The target is the MEKHLA domain-containing protein from an Actinomycetota bacterium.

Target sequence: MSRVDLIKELLDSYAVRLGHELIARTGDHVEDARLLDALEAVVLAHDGAADPVFTYANEAAAALWKTTVNQLVGMPSRLSAAPEHRDARASALGAALATGVVLDYSGERQALDGSRFVIHNATLWTFVNGPGQAATFIDWSPAAV

Starting minibinder sequence: KFSEEEAEEIFQRLGELFLLIYKNGDREAYDAFLELINSLNLDDFDEEDQERLERVVKYFFVQFGERFGDDREFEFRRR

Here is the predicted structure of the unmutated complex.
């Protein structure tokens, strides 16, 4: 599956699950991918494997996790969460797998430089045409220690 | 065979139980999840929902089975 096809599935699945579009689509899948890459909201996706690996990250995600898109894509997605909160993350992903979507999710995450933050009001959704899942959010705050 | 609504209620319940498992050592939610999936007959679901259910249950055991000391393999009822 090409990168553009993956982004199309991510966007299509969001629309199916949430009932509205994540971005204002242009009719051109290449341009839509550029819009998603530059979106202010963090967007991440993973392959839906038993120990999932990130398959997509936009520039906002890379900035927040203090890294690059190339480093995030291919990384085990559990490593984006603080170690003691990985089970809570796994439970939320399971809920989204079962129901298709989890709304208003909050959880503590850990950037690659070790800094911690809490994401707020995140939306998690499961792809319609495949096992992958994605997440998006705008709101986050620094965590103590 | 479950109607679409009946199947969706089951998946919503499994989702609710997933959200409860993350609490520290919440064995009750884990056991409730097990009890629910053991009660299901896979033939009551259409093919799409059978695949969905199998993915959900596989994920459950991979993520939580060792933590709660459970079997590594699970088989659904079939007729």
């Amino acid at each position: 599956m090409s990168r553009v096809d993956l982004i199309k599935e991510l966007l299509d699945s969001y629309a199916v699950r949430l009932g509205h579009e994540l971005i204002a689509r242009t009719g051109d899948h290449v341009e839509d991918a550029r819009l998603l890459d530059a979106l202010e909201a963090v967007v991440l996706a993973h392959d839906g494997a038993a120990d999932p690996v990130f398959t997509y990250a936009n520039e906002a995600a890379a900035a927040l996790w203090k890294t690059t898109v190339n480093q995030l894509v291919g990384m085990p997605s559990r490593l984006s969460a603080a170690p003691e909160h990985r089970d809570a993350r796994a439970s939320a992903l399971g809920a989204a797998l079962a129901t298709g979507v989890v709304l208003d999710y909050s959880g503590e995450r850990q950037a690659l430089d070790g800094s911690r933050f809490v994401i707020h009001n995140a939306t998690l959704w499961t792809f319609v045409n495949g096992p992958g899942q994605a997440a998006t959010f705008i709101d986050w705050s620094p965590a103590a220690v | 065979k479950f109607s679409e609504e009946e199947a969706e209620e089951i998946f919503q319940r499994l989702g609710e139980l997933f959200l409860l498992i993350y609490k520290n050592g919440d064995r009750e939610a884990y056991d409730a999840f097990l009890e629910l999936i053991n009660s299901l007959n896979l033939d009551d679901f259409d093919e799409e929902d059978q695949e969905r259910l199998e993915r959900v249950v596989k994920y459950f055991f991979v993520q939580f089975g060792e933590r709660f000391g459970d079997d590594r393999e699970f088989e659904f009822r079939r007729r």

All structures and outcomes here are computed predictions, and none has been confirmed by experiment.

## Candidate 1

Q: With F11L, L14A, L19F and I21V in its first helix, is the binder predicted to hold the target less or more avidly?

A: Far less avidly. Originally L19 rests against the target's A95, while F11, L14 and I21 only graze the target. The variant has no reliable bound structure, and no single mutation can be blamed.

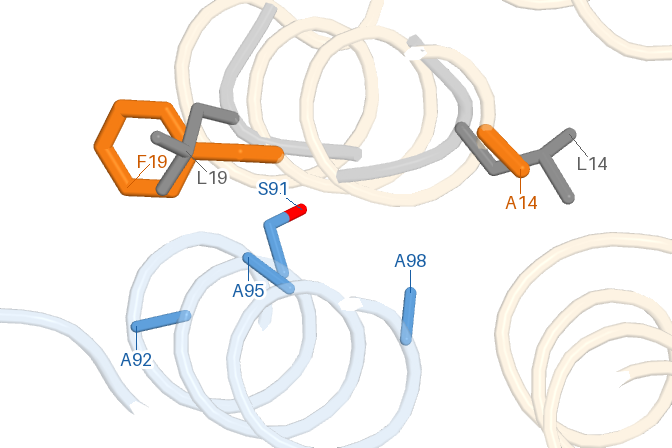
L19F and L14A are overlaid on the earlier pose near target S91, A92, A95 and A98, with old side chains gray, new ones orange and target residues blue. The close-ups each come from a single predicted structure, whose polar contacts are dashed; the text follows the consensus of the predictions, so the two can differ.

## Candidate 2

Q: How does Q12D affect the computed favourability of binding?

A: It drops steeply. Q12, in helix 1, lies against the target's T99, and with aspartate no convincing complex forms. The shorter, charged side chain may suit that contact poorly.

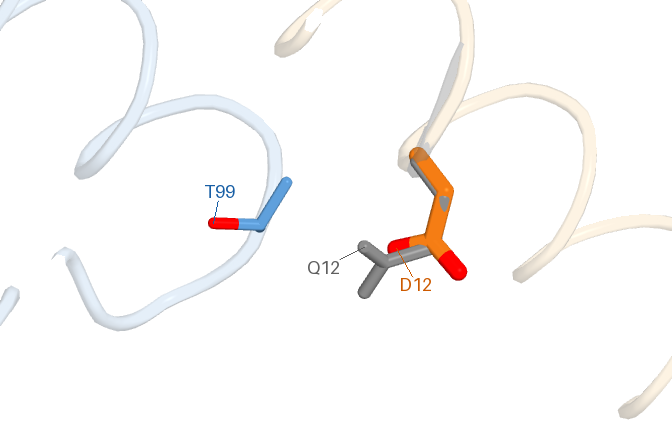
Q12D is overlaid on the earlier pose beside target T99.

## Candidate 3

Q: Is a variant with Q63E and F64L in helix 3 predicted to bind less well than the current lead, still the starting design?

A: Yes, much less well. Q63 hydrogen-bonds to the backbone of the target's A50, and F64 covers target A90 and S91. The variant cannot be placed reliably. Losing either the amide's hydrogen-bond donor or the aromatic ring could be responsible.

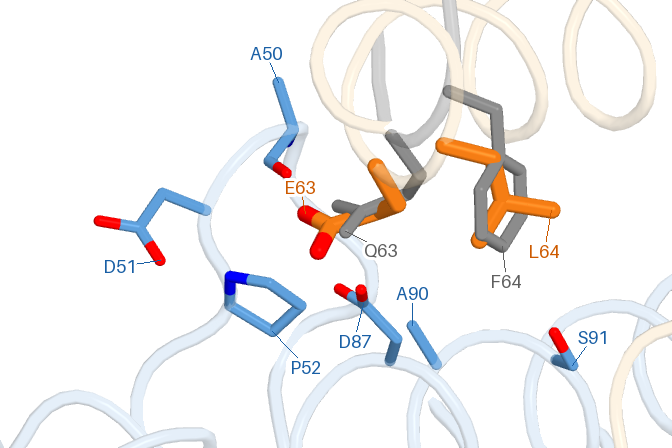
Q63E and F64L are shown near target A50, D87, A90 and S91.

## Candidate 4

Q: Would L19F alone change the predicted binding?

A: Yes, it becomes far weaker, with no dependable pose. Leucine's contact with the target's A95 seems sensitive to side-chain shape, since phenylalanine is also hydrophobic. This mutation would suffice to explain candidate 1.

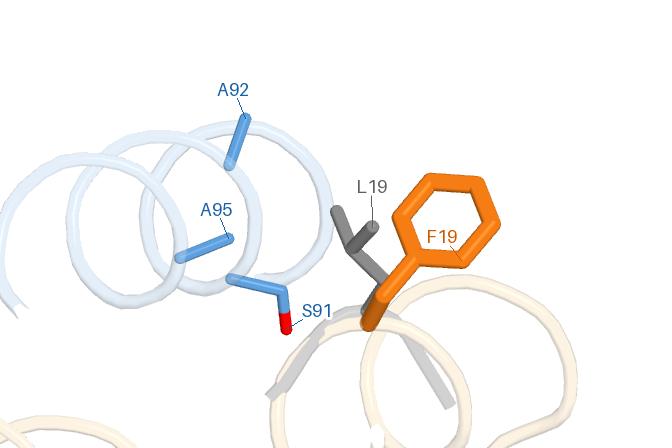
L19F is shown near target S91, A92 and A95.

## Candidate 5

Q: Which label fits the predicted effect of F11M, Q12L, V56I and F64Y: beneficial, detrimental or neutral?

A: Strongly detrimental. Besides altering the contacts of F11, Q12 and F64, this enlarges V56, which sits in helix 3 against the target's L97 and A98. No trustworthy complex emerges to show which change matters.

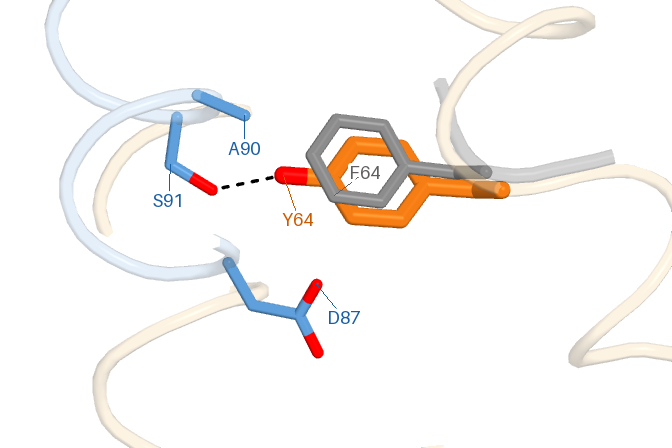
F64Y is shown near target D87, A90 and S91.

## Candidate 6

Q: Imagine the current lead with V56Y and Q63W. How would its predicted affinity compare?

A: It would be much lower, with no clear placement on the target. Large rings replace the valine against target L97 and A98 and the glutamine bonded to target A50. Crowding is a plausible cause.

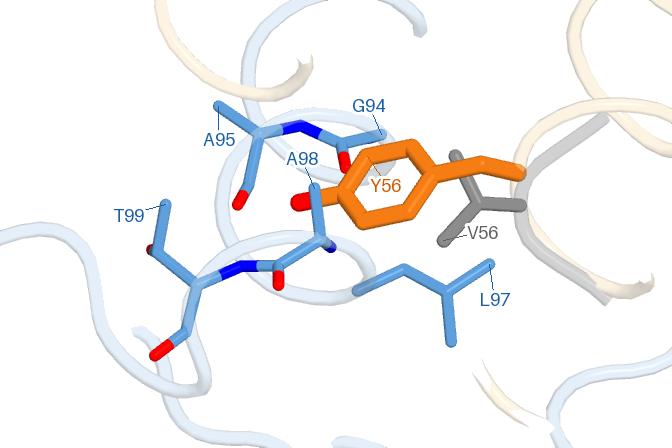
V56Y is overlaid on the earlier pose near target G94, L97 and A98.

## Candidate 7

Q: With R55E and R67H in helix 3, is predicted binding less or more avid?

A: Far less avid, and the pose becomes uncertain. R55 brushes the target's L97, G130 and P131, while R67 forms a salt bridge with target D87. Histidine, shorter and mostly uncharged, is unlikely to keep that bridge, though either mutation could contribute.

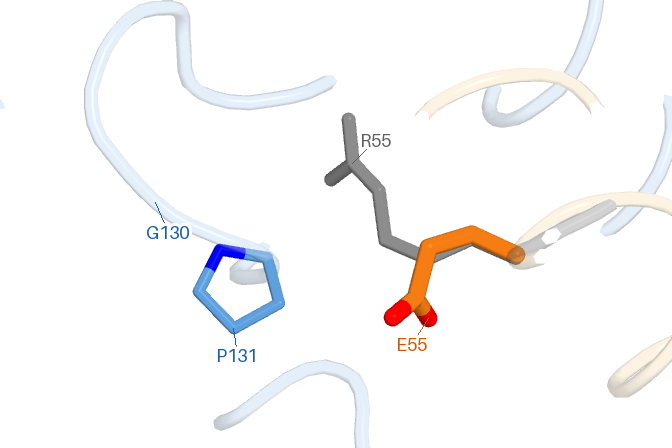
R55E is overlaid on the earlier pose near target G130 and P131.

## Candidate 8

Q: How do F18I, L19M, Q63F and F64W affect the computed favourability of binding?

A: It falls sharply. F18 in helix 1 spreads over the target's G94, A95 and A98, a patch of small residues suited to a flat ring. That ring goes, the other mutations also change contact residues, and no credible pose remains.

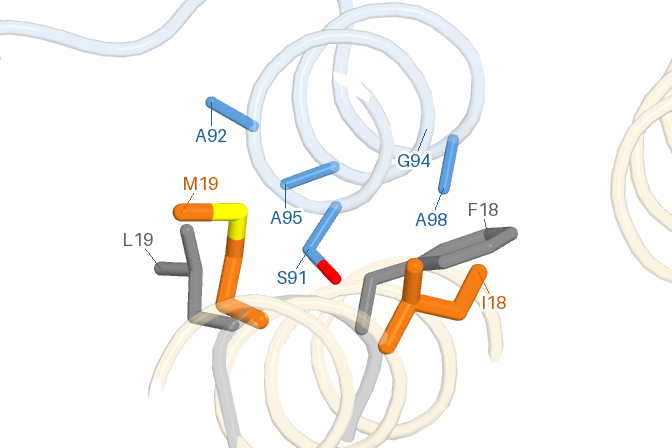
F18I and L19M are overlaid on the earlier pose near target S91, G94, A95 and A98.

## Candidate 9

Q: Is the variant with L19E and V56T expected to bind less well?

A: Yes, far less well, without a well-defined complex. L19 and V56 meet the target's nonpolar A95, L97 and A98. Burying a carboxylate or hydroxyl there probably costs favourable contacts with water and offers little in return.

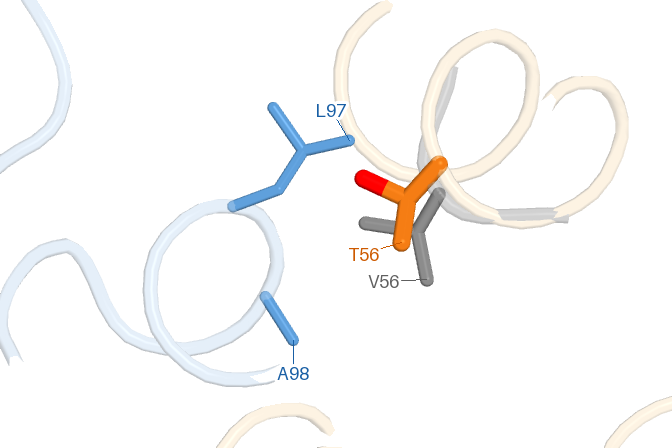
V56T is overlaid on the earlier pose beside target L97 and A98.

## Candidate 10

Q: Would R55M make any difference to predicted binding?

A: Yes, it weakens greatly, and the binder has no settled position. Arginine's light touch on target L97, G130 and P131 does not explain so large an effect. Its positive charge, also lost in candidate 7, may matter.

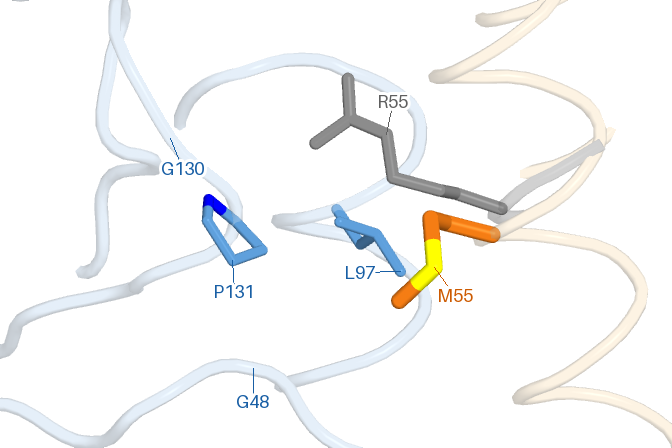
R55M is shown near target G48, L97, G130 and P131.

## Candidate 11

Q: Is I21L predicted to be beneficial, detrimental or neutral?

A: Beneficial. Both side chains merely skim the target's S91, so contacts do not explain the gain. Leucine's greater preference for helices may steady helix 1. I21L is carried forward into the current lead.

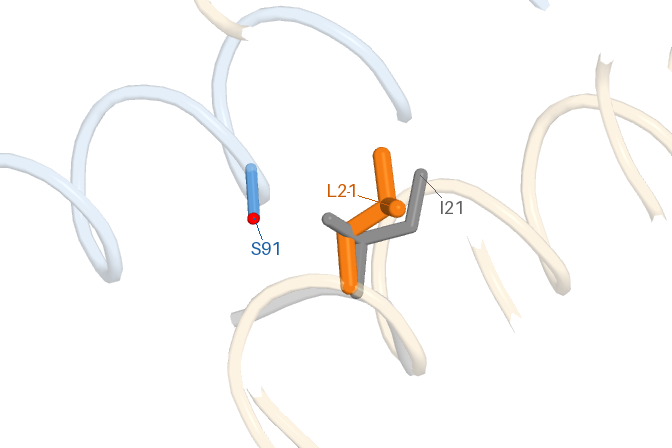
I21L is shown beside target S91.

## Candidate 12

Q: Suppose the current lead takes G15L, Y22L, Q63I and R67Y. How does its predicted affinity compare?

A: It is much lower, with no reliable pose. G15 lies near the target's A95, A98 and T99, where leucine may not fit, and Y22 rests on target A88. The side chains bonding to target A50 and D87 also go, so the cause is unresolved.

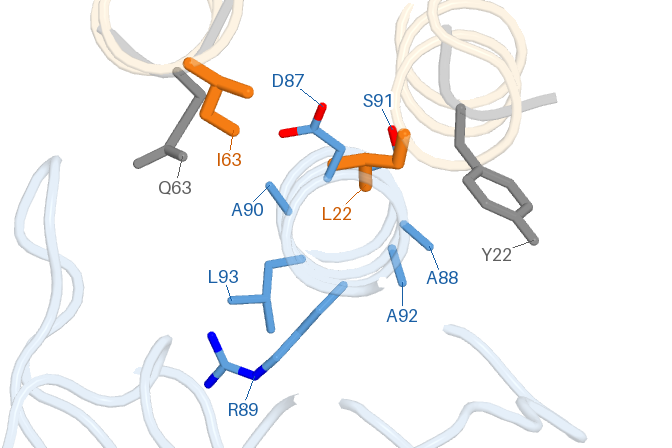
Y22L and Q63I are overlaid on the earlier pose near target A88, A90 and S91.

## Candidate 13

Q: Do Y22G and L34V make predicted binding less or more avid?

A: More avid. Position 22 gives up its contact with the target's A88 but keeps its backbone hydrogen bond to target S91, so the ring appears dispensable. Position 34, in helix 2, makes no lasting target contact before or after. Neither mutation can be credited alone, and both join the current lead.

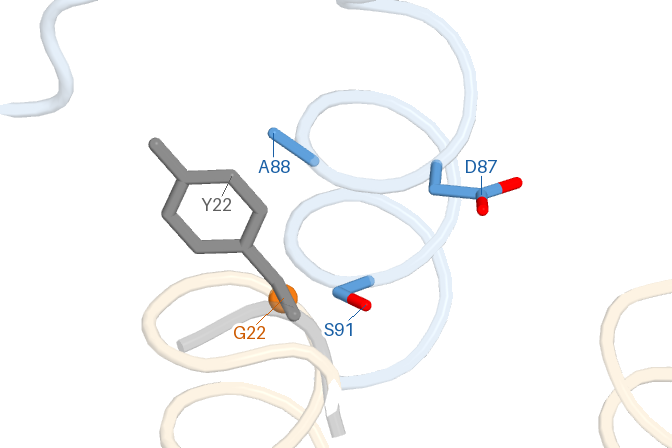
Y22G is shown near target D87, A88 and S91.

## Candidate 14

Q: How do E4Q, A29T, R67K and R79N affect the computed favourability of binding?

A: It goes up. Lysine preserves the salt bridge to the target's D87, and the other mutated positions have no persistent target contacts. The binder's F18 even loses its backbone hydrogen bond to target S91, so contacts leave the gain unexplained. All four mutations enter the current lead.

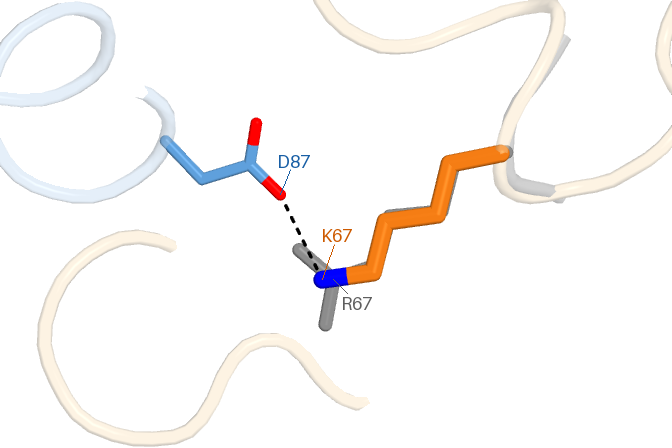
R67K is shown with target D87.

## Candidate 15

Q: Is the G15A variant predicted to bind less well than the current lead?

A: No, about as well. Glycine grazes the target's A95, A98 and T99, whereas alanine settles against A95. A methyl group apparently fits without adding much, and the current lead keeps glycine.

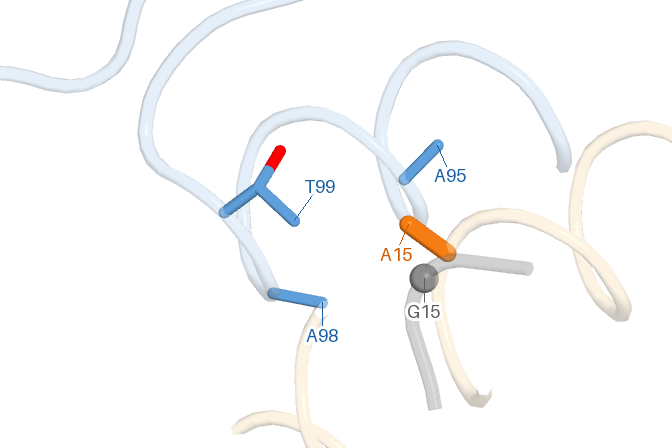
G15A is shown near target A95, A98 and T99.

## Candidate 16

Q: Would G15A, L21M, G22S and R52H together change predicted binding?

A: Hardly at all. S22 adds a hydrogen bond to the target's A88 backbone. H52, in helix 3, keeps arginine's bond to the target's A98 backbone and adds one to L97, while the binder's F18 regains its bond to target S91. However, binder Q12, Y59 and V62 lose contact with target T99, L93 and A50, respectively. Gains and losses may cancel, and the current lead stands.

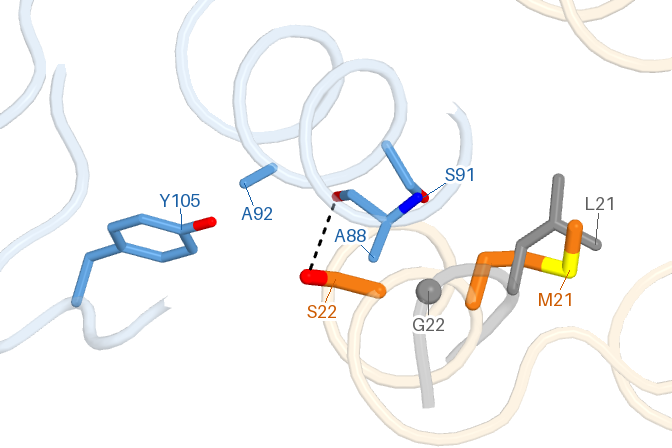
G22S and L21M are shown near target A88, S91 and A92.

## Candidate 17

Q: Are Y59T and F64Y together predicted to be beneficial, detrimental or neutral?

A: Detrimental. Y59 in helix 3 spans the target's A50, A90, L93, G94 and L97 and hydrogen-bonds to the A90 backbone, but threonine retains only L97. Y64 trades phenylalanine's packing for a hydrogen bond to target S91. The binder's G22 and Q63 also lose their hydrogen bonds. Reduced aromatic packing is a likely cause, though the mutations are not separated.

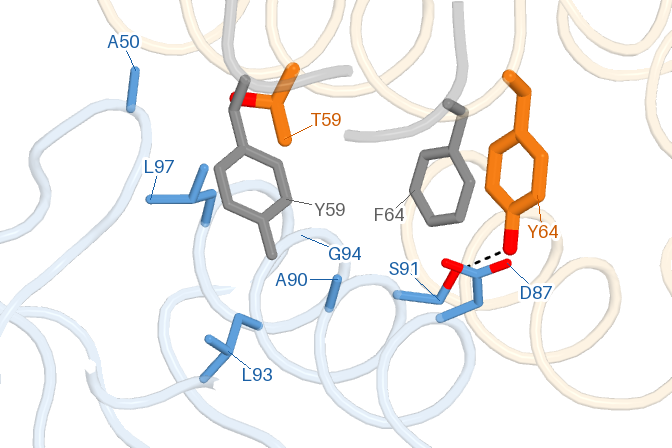
Y59T and F64Y are shown near target A50, A90, S91, L93 and L97.

## Candidate 18

Q: Imagine the current lead with G15L, R55E, V62Y and F64Q. How would its predicted affinity compare?

A: It would be far lower, with no dependable complex. R55 now rests on the target's P131, V62 on target A50, and F64 on target D87, A90 and S91. Added bulk, reversed charge and a lost ring could each contribute.

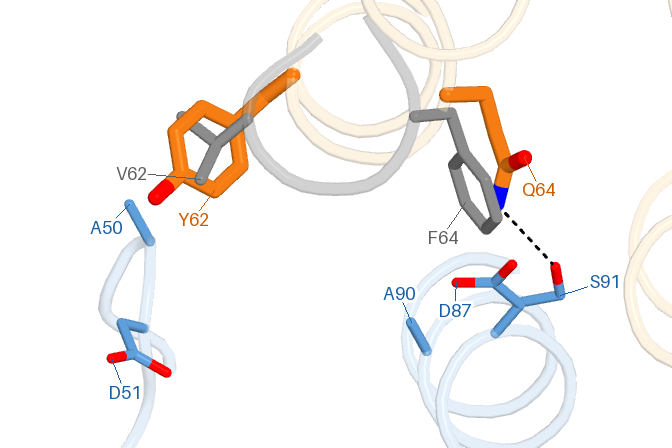
F64Q and V62Y are shown near target A50, D87, A90 and S91.

## What the predictions favour

The best design is candidate 14, carrying E4Q, I21L, Y22G, A29T, L34V, R67K and R79N. It has a confidently modelled interface and is predicted to bind far better than the start.

Final sequence: KFSQEEAEEIFQRLGELFLLLGKNGDRETYDAFVELINSLNLDDFDEEDQERLERVVKYFFVQFGEKFGDDREFEFRRN

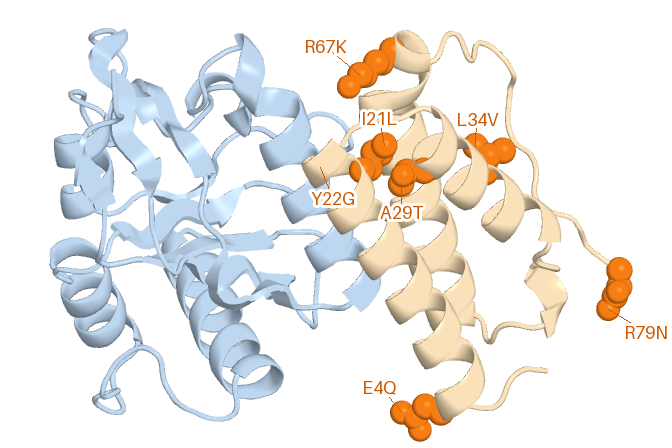
The final complex shows the target in pale blue, the binder in pale orange and side chains changed from the start as orange spheres.

The predictions favour nonpolar packing from binder helices 1 and 3 over the target's alanine-rich helix, from A90 to A98. The binder's F18, Y59 and F64 supply aromatic faces, while L19 and V56 supply aliphatic contacts, as V62 does at the target's A50 loop. Leucine is favoured over isoleucine at binder position 21, and small residues are accommodated at 15 and 22.

Around this core, the favoured binder keeps Q12 against target T99, R55 beside target P131, hydrogen-bond donors at 52 and 63 for the target's backbone, and a positive side chain at 67 for target D87.

The clearest changes to avoid are Q12D, L19F and R55M, each predicted to be very damaging alone. Combined mutations also argue, less directly, against polar groups at binder positions 19 and 56, bulk at 15, 56 and 62, and replacing F18, Y59, Q63 or F64.